# Exploring a minibinder for AclJ

The target is AclJ from Actinomycetes.

Target sequence: MSPMMYLPDEEDPDTIYVFASKAGAPTNPDWYYNLVTAGEAEIERGTEQYAVTVGEVTGEERDLLFAEQARRYPGFADYAEKTAGIRTIPVLALRRR

Starting minibinder: SPLPRLIVLPAPDGGPDRALVIVFTPDGPSLDPDSAQLLAMPSETLRAYREQFRRRLAGRLDADDAAEIERSFDEILARIEARER

The two are predicted to dock like this:
Amino acid sequence: MSPMMYLPDEEDPDTIYVFASKAGAPTNPDWYYNLVTAGEAEIERGTEQYAVTVGEVTGEERDLLFAEQARRYPGFADYAEKTAGIRTIPVLALRRR
Amino acid sequence: SPLPRLIVLPAPDGGPDRALVIVFTPDGPSLDPDSAQLLAMPSETLRAYREQFRRRLAGRLDADDAAEIERSFDEILARIEARER
Repeated sequence: MSPMMYLPDEEDPDTIYVFASKAGAPTNPDWYYNLVTAGEAEIERGTEQYAVTVGEVTGEERDLLFAEQARRYPGFADYAEKTAGIRTIPVLALRRR
Repeated sequence: SPLPRLIVLPAPDGGPDRALVIVFTPDGPSLDPDSAQLLAMPSETLRAYREQFRRRLAGRLDADDAAEIERSFDEILARIEARER
């Protein structure tokens, strides 16, 4: 489990990114597997409640998003260091249906 | 089984890019008391997130889920307040 600081997409206000950092623990949080397996979720954000699809972001796109999150919240660089050689912290895109 | 649910608590004085997210899964809600981001907050900021939770969610949740979230807030706040002394 981790408190997630979500990262909004720069161009699409209905897309956010969440990071399965689990404070740098060696295993992914259970919610990561639950979200990926379900492929969809419900979000309550401000006064809105809406459905989203779940997509895992990989490769260069994942790395750019993680770097931006670490720039905003330097503790994410510590999480990356703690997990180096163990796991790549997953990044999930949550897109409004 | 119900879909996973994410509840986004926006920062009290910030935009949506700085929010606390509570994830509800079959194993219950979770909030990590070891999070570097949470532990770096002033206690007053985390108390504002807690008040938001109580106002918006506590009456809408299973009592065990609400109690677990409250215990997580208690643990995190105790650690922050010890540091602030």

All structures and binding effects described here were computed, not measured.

## 1. Pro26Glu/Leu57Glu

Pro26Glu/Leu57Glu left predicted binding essentially unchanged, so the starting design remained the reference, the design to beat. The binder's loop residue 26 lost a faint contact with target Asn34. In its first helix, Glu57 put a negative charge beside target Glu44, where leucine had rested, with no apparent net cost.

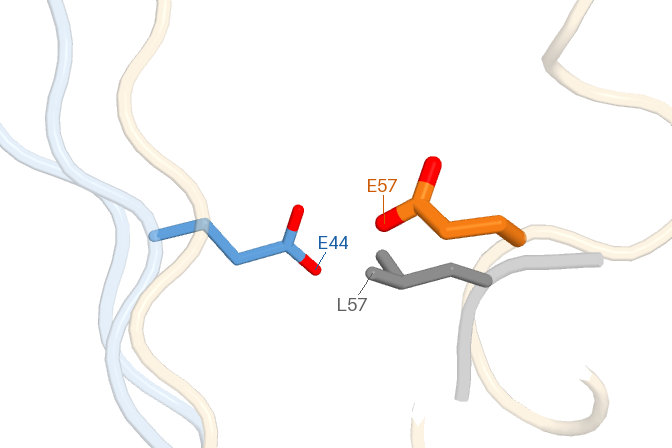
Leu57Glu beside target Glu44, with the old side chain in gray, the new one in orange and target residues in blue. These views use one predicted model apiece and draw its polar contacts as dashes; a bond that most other predictions lack is treated as absent in the text.

## 2. Leu38Asp

Leu38Asp was predicted to improve binding and became the reference. In this binder loop, leucine had lain against target Pro3, whereas aspartate only grazed target Ala23. The binder repositioned, bringing its Ile7 against target Glu44 and its Pro16 against target Met5 and Tyr73, while losing a salt bridge to target Arg72. The benefit may have come from that rearrangement.

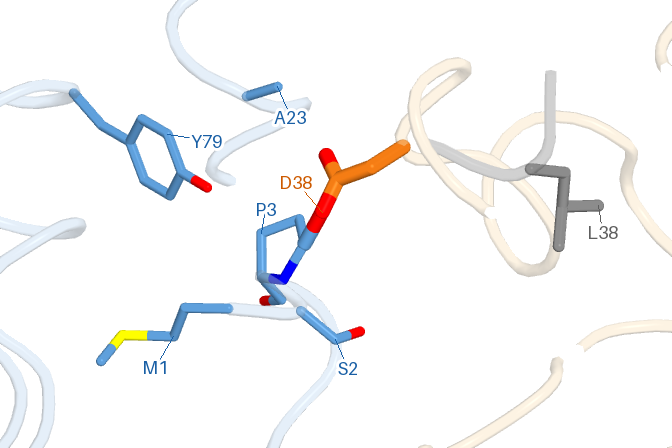
Leu38Asp with target Pro3, Ala23 and Tyr79, the old binder overlaid on the new pose.

## 3. Pro16Ser/Asp38Trp

The Pro16Ser/Asp38Trp mutant was a poorer predicted binder and was dropped. Serine gave up proline's contacts with target Met5 and Tyr73, and the bulky tryptophan found no lasting partner. The binder also moved, breaking the backbone hydrogen bond between its Ala19 and target Met4. Either loop substitution could have been responsible.

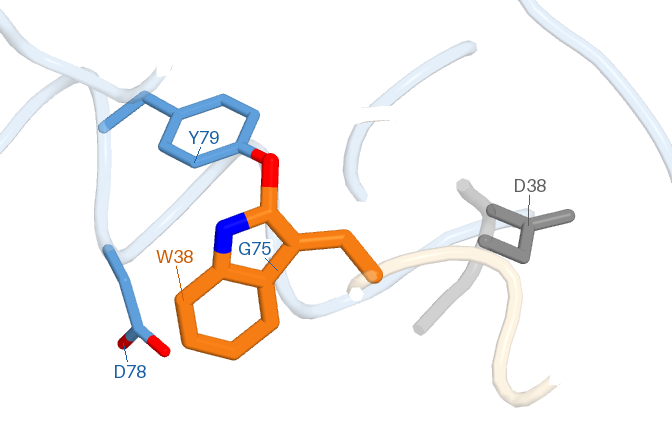
Asp38Trp with target Gly75, Asp78 and Tyr79, the old binder overlaid on the new pose.

## 4. Arg18Val/Asp32Leu/Asp34Glu

Arg18Val/Asp32Leu/Asp34Glu gave a better predicted binder and took over as the reference. Leu32, in the binder's third strand, lost aspartate's backbone hydrogen bond to target Trp31 but offered that aromatic residue a nonpolar neighbor. In the loops, Glu34 gave up a hydrogen bond to target Asp30 while escaping its like charge, and Val18 lost arginine's contact with target Met4.

As the binder resettled, its Thr25 gained contact with target Trp31 and a hydrogen bond to target Asn34. No single substitution could be credited.

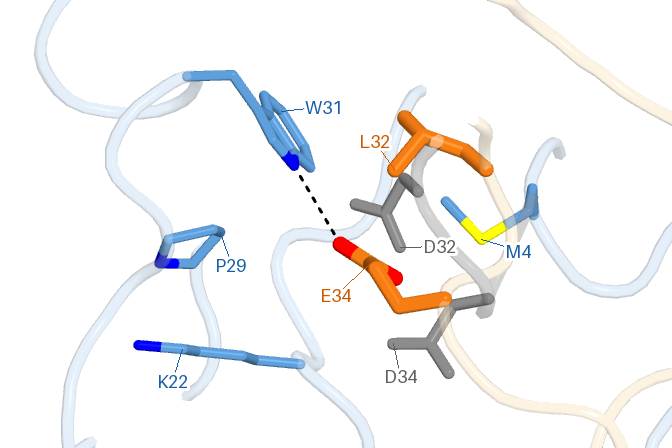
Asp34Glu and Asp32Leu with target Met4, Lys22, Pro29 and Trp31, the old binder overlaid on the new pose.

## 5. Leu3Pro

Leu3Pro was predicted to impair binding and was not kept. Both side chains touched target Glu40, but the binder shifted, separating its Leu6 from target Leu94 and its Thr25 from target Trp31. Proline may have constrained the loop leading into the first strand unfavorably.

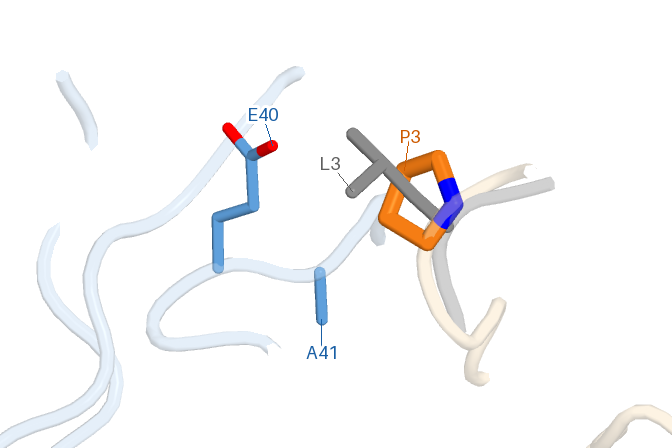
Leu3Pro beside target Glu40 and Ala41.

## 6. Asp17His/Asp38His/Arg56Ser

Predicted binding was greatly impaired by Asp17His/Asp38His/Arg56Ser, and the reference stayed. The binder's Asp38 had by now acquired a hydrogen bond to target Tyr79, which histidine abandoned for target Lys22, Ala23 and Ala25. Serine removed the helix's salt bridge from position 56 to target Glu44. Loop residue 17 moved from target Met1 to Tyr6 and Pro8, evidently without compensating.

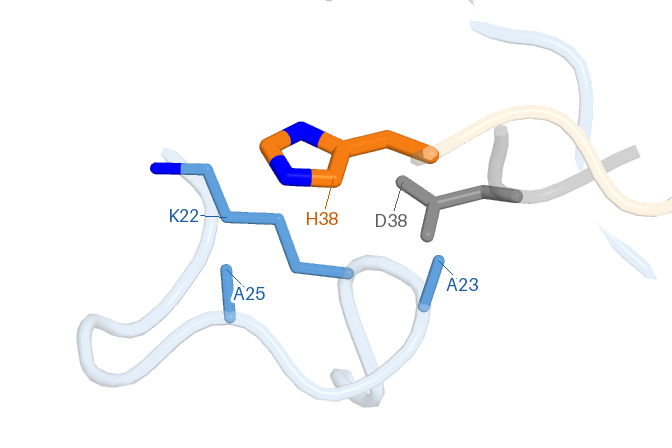
Asp38His with target Lys22, Ala23 and Ala25, the old binder overlaid on the new pose.

## 7. Leu6Phe/Val8Pro/Glu34Gln

Leu6Phe/Val8Pro/Glu34Gln made a far poorer predicted binder, with no reliable binding arrangement, and was discarded. In the reference, the binder's first strand paired with the target backbone, Leu6 with Glu42 and Glu44, and Val8 with Glu44. Proline lacks an amide hydrogen and could disrupt that pairing, while phenylalanine might crowd the space leucine filled. The binder's Glu34 had been only marginally involved.

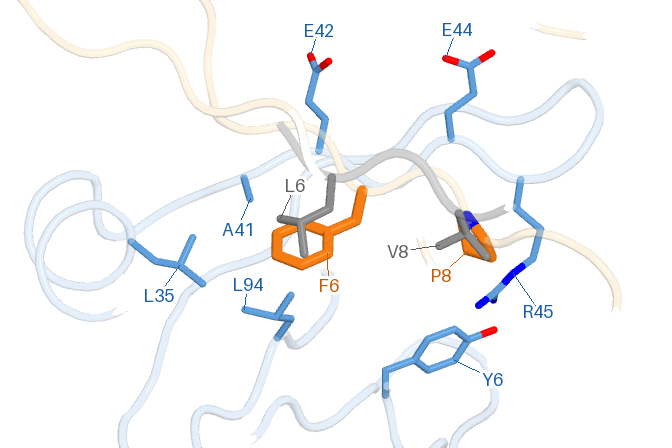
Leu6Phe and Val8Pro with target residues including Glu42, Glu44, Arg45 and Leu94.

## 8. Asp62Ser

With Asp62Ser, predicted binding stayed about level, and the reference was retained. Neither side chain made lasting contact with the target from this binder loop, which fits the neutral result.

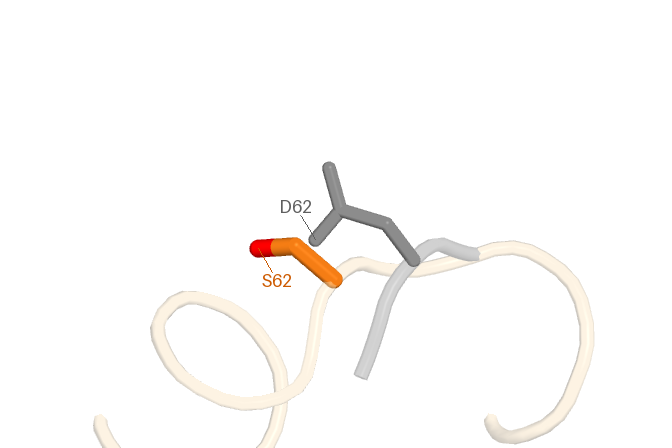
Asp62Ser, with no target residue close enough to draw.

## 9. Val23Ile

Val23Ile produced a better predicted binder and was carried forward. From the binder's second strand, valine had only just reached target Trp31, whereas isoleucine settled against it. The extra carbon probably improved the nonpolar fit while preserving a branched shape suited to strands.

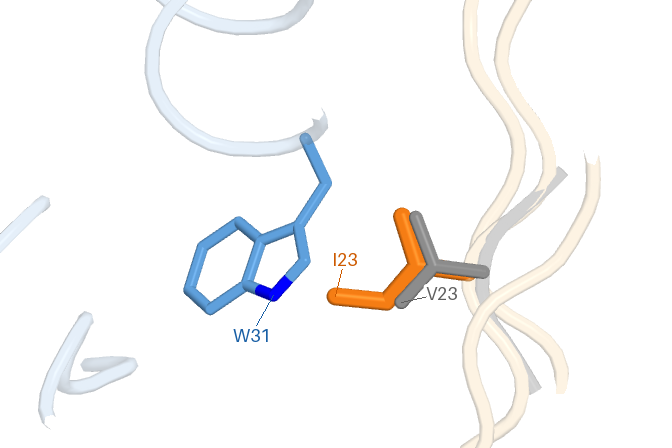
Val23Ile beside target Trp31.

## 10. Ile7Val/Ser35Asn

Ile7Val/Ser35Asn was predicted to improve binding and became the reference. Valine preserved the first strand's contact with target Glu44. In a binder loop, serine had merely brushed target Ala23 and Tyr79, but the longer asparagine rested against Ala23 and hydrogen-bonded to Tyr79. That is the likelier source of the gain, although neither substitution was tested alone.

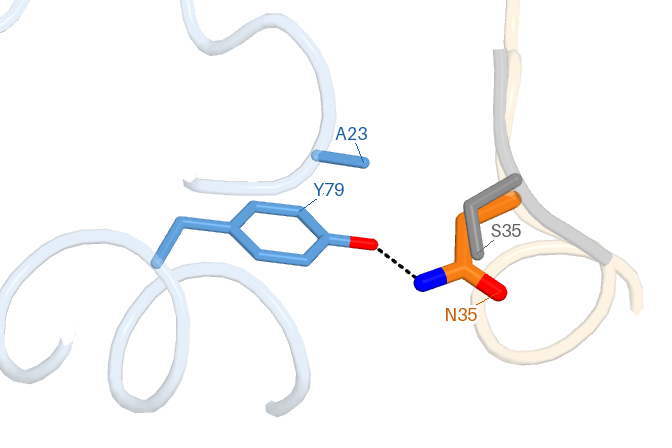
Ser35Asn with target Ala23 and Tyr79.

## 11. Asp27Tyr

The Asp27Tyr mutant was a much poorer predicted binder and was set aside. Despite sitting near the like charge of target Asp30, the binder's loop aspartate had hydrogen-bonded to target Asn34. Tyrosine touched Asn34 without that bond, and binder Leu6 lost contact with target Ile43. The small polar side chain's fit apparently mattered more than its charge mismatch.

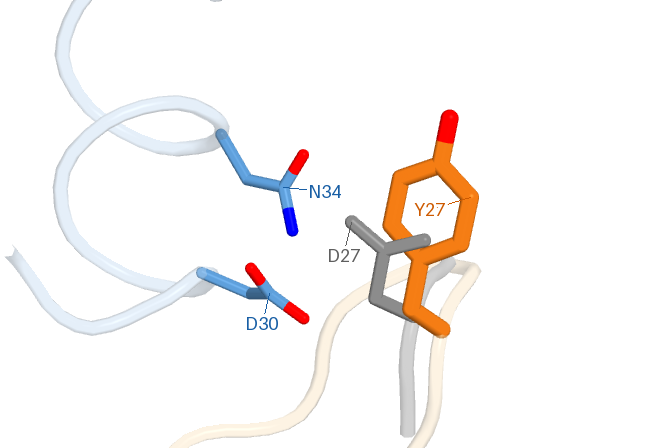
Asp27Tyr with target Asp30 and Asn34.

## 12. Val18Phe

Val18Phe was predicted to impair binding, leaving the reference in place. By this stage the binder's Val18 nestled against target Met4 and Tyr73. Phenylalanine contacted target Pro3 instead, suggesting that the ring was too large for valine's spot.

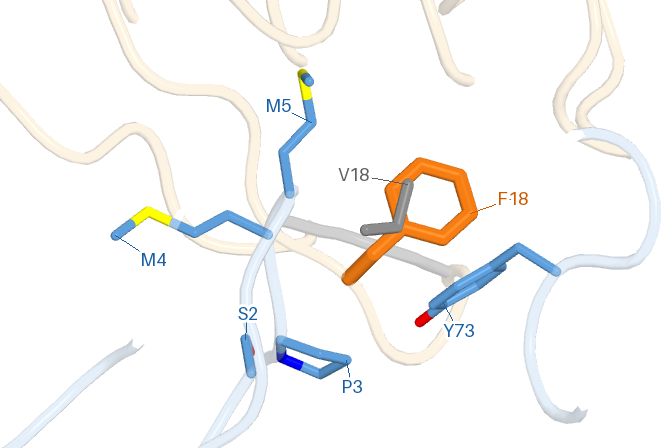
Val18Phe with target residues including Pro3, Met4 and Tyr73.

## 13. Leu6Lys

A far poorer predicted binder resulted from Leu6Lys, which was rejected. The binder's leucine had sat against target Ile43 and Leu94, and with lysine no dependable complex emerged. Placing a charge against this hydrophobic patch probably destabilized the strand pairing, despite the glutamates nearby.

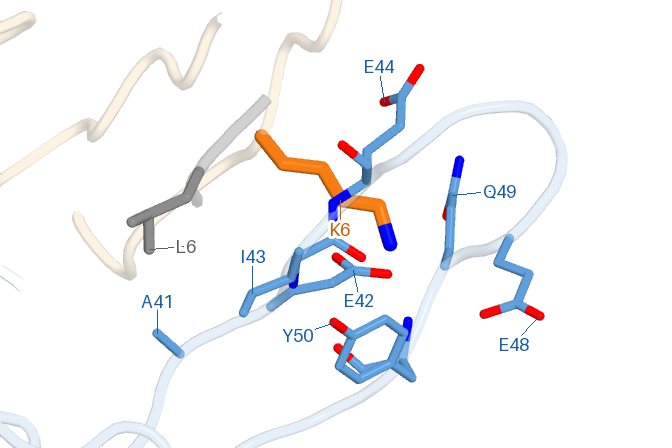
Leu6Lys overlaid on the earlier design's pose, with target residues including Glu42, Ile43 and Glu44.

## 14. Gly15Ser/Val18Arg/Glu34Asp

Gly15Ser/Val18Arg/Glu34Asp was predicted to impair binding severely and was not adopted. Arginine left valine's partners, target Met4 and Tyr73, for target Ser2, while binder positions 15 and 34 made faint contacts at most, before and after. Binder Asp38 also lost its packing with target Tyr79. Reversing two substitutions from mutant 4 may have hurt, but the new serine could also have restricted its loop.

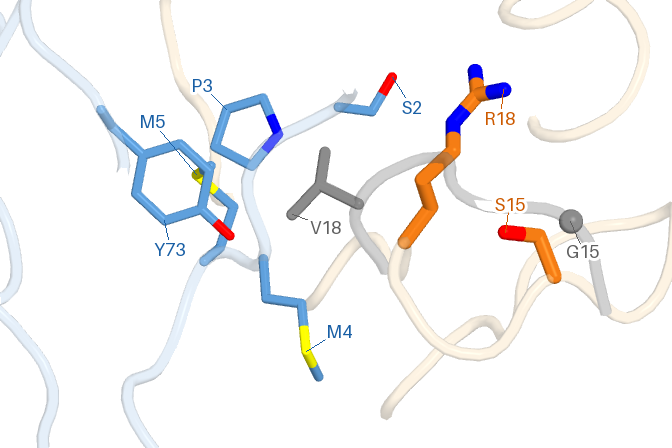
Val18Arg and Gly15Ser with target residues including Ser2, Met4 and Tyr73.

## 15. Leu3Ile/Pro26Trp/Asp27Arg

Leu3Ile/Pro26Trp/Asp27Arg yielded a much poorer predicted binder, so the reference stood. The new loop contacts looked attractive: isoleucine reached beyond target Glu40 to Ala41 and Glu42, tryptophan lay against target Asn34 and Thr37, and arginine formed a salt bridge with target Asp30. However, the binder shifted and, as in mutant 11, lost the hydrogen bond from position 27 to target Asn34 and the contact between its Leu6 and target Ile43. Those losses may have outweighed the additions.

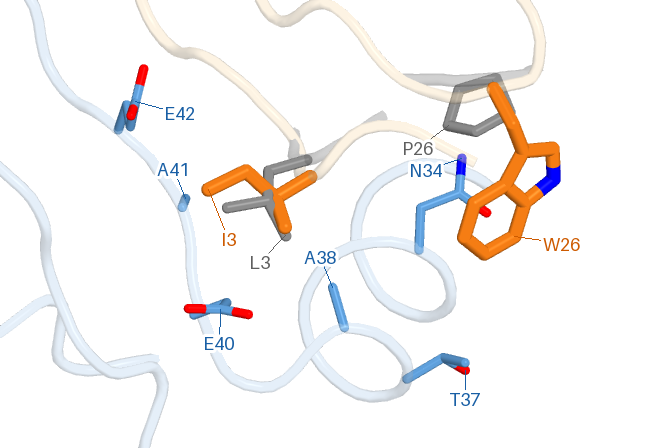
Leu3Ile and Pro26Trp with target residues including Asn34, Thr37, Glu40 and Glu42.

## 16. Gln37Met

Gln37Met was predicted to impair binding and was passed over. The binder's loop glutamine had hydrogen-bonded to target Tyr79, while the similarly sized but nonpolar methionine made no persistent contact. The amide therefore seemed to be the useful feature.

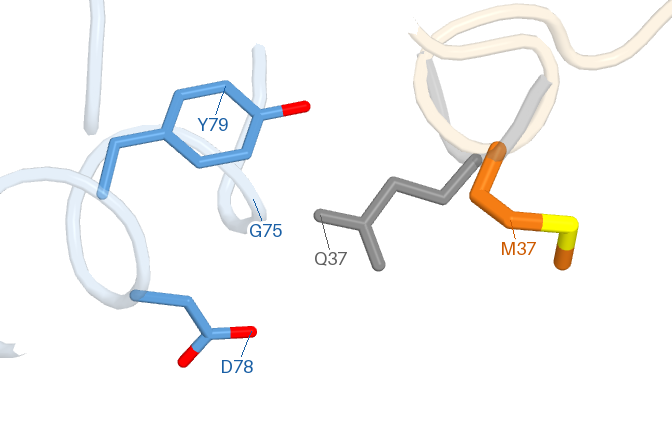
Gln37Met with target Gly75, Asp78 and Tyr79.

## 17. Pro4Tyr/Val8Ser/Val21Ala

The Pro4Tyr/Val8Ser/Val21Ala mutant was a far poorer predicted binder, could not be placed reliably on the target, and was dropped. The binder's Pro4 had fitted against target Leu35 and Ala38, while its strand residues Val8 and Val21 both contacted target Tyr6. Enlarging the proline and shrinking both valines probably undermined this nonpolar fit, though their separate effects are unknown.

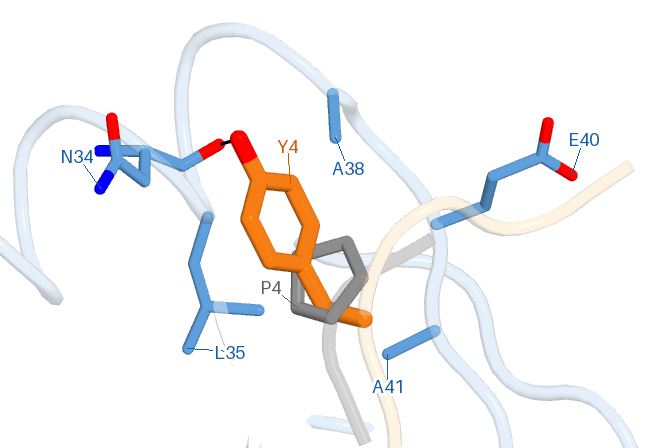
Pro4Tyr with target residues including Leu35, Ala38 and Glu40.

## What AclJ wants from a binder

The best design was mutant 10, carrying Ile7Val/Arg18Val/Val23Ile/Asp32Leu/Asp34Glu/Ser35Asn/Leu38Asp. It was a far better predicted binder than the start, with a confidently modelled interface.

Final sequence: SPLPRLVVLPAPDGGPDVALVIIFTPDGPSLLPENAQDLAMPSETLRAYREQFRRRLAGRLDADDAAEIERSFDEILARIEARER

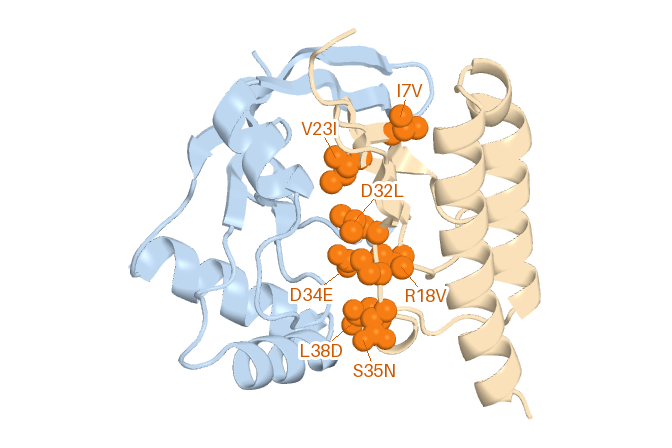
The final complex, with the target in pale blue, the binder in pale orange and side chains that differ from the start as orange spheres.

The predictions favor a binder whose Pro4, Leu6 and Val8 pair through their backbones with the target strand at Glu42 and Glu44, with Leu6 against target Ile43 and Leu94. Around this anchor, they favor modest nonpolar side chains: binder Val8 and Val21 at target Tyr6, Val18 at target Met4 and Tyr73, and Ile23 and Leu32 at target Trp31.

Elsewhere they favor polar partners: binder Thr25 and Asp27 for target Asn34, binder Asn35, Gln37 and Asp38 for target Tyr79, and binder Arg56 and Arg60 for target Glu44. Several of these preferences rest on contacts or combined substitutions alone.

The predictions argue against lysine at binder position 6, proline at 3, large aromatic rings at 18 or 27, and methionine at 37. They also caution against disturbing the paired strand or trading established hydrogen bonds for extra contacts.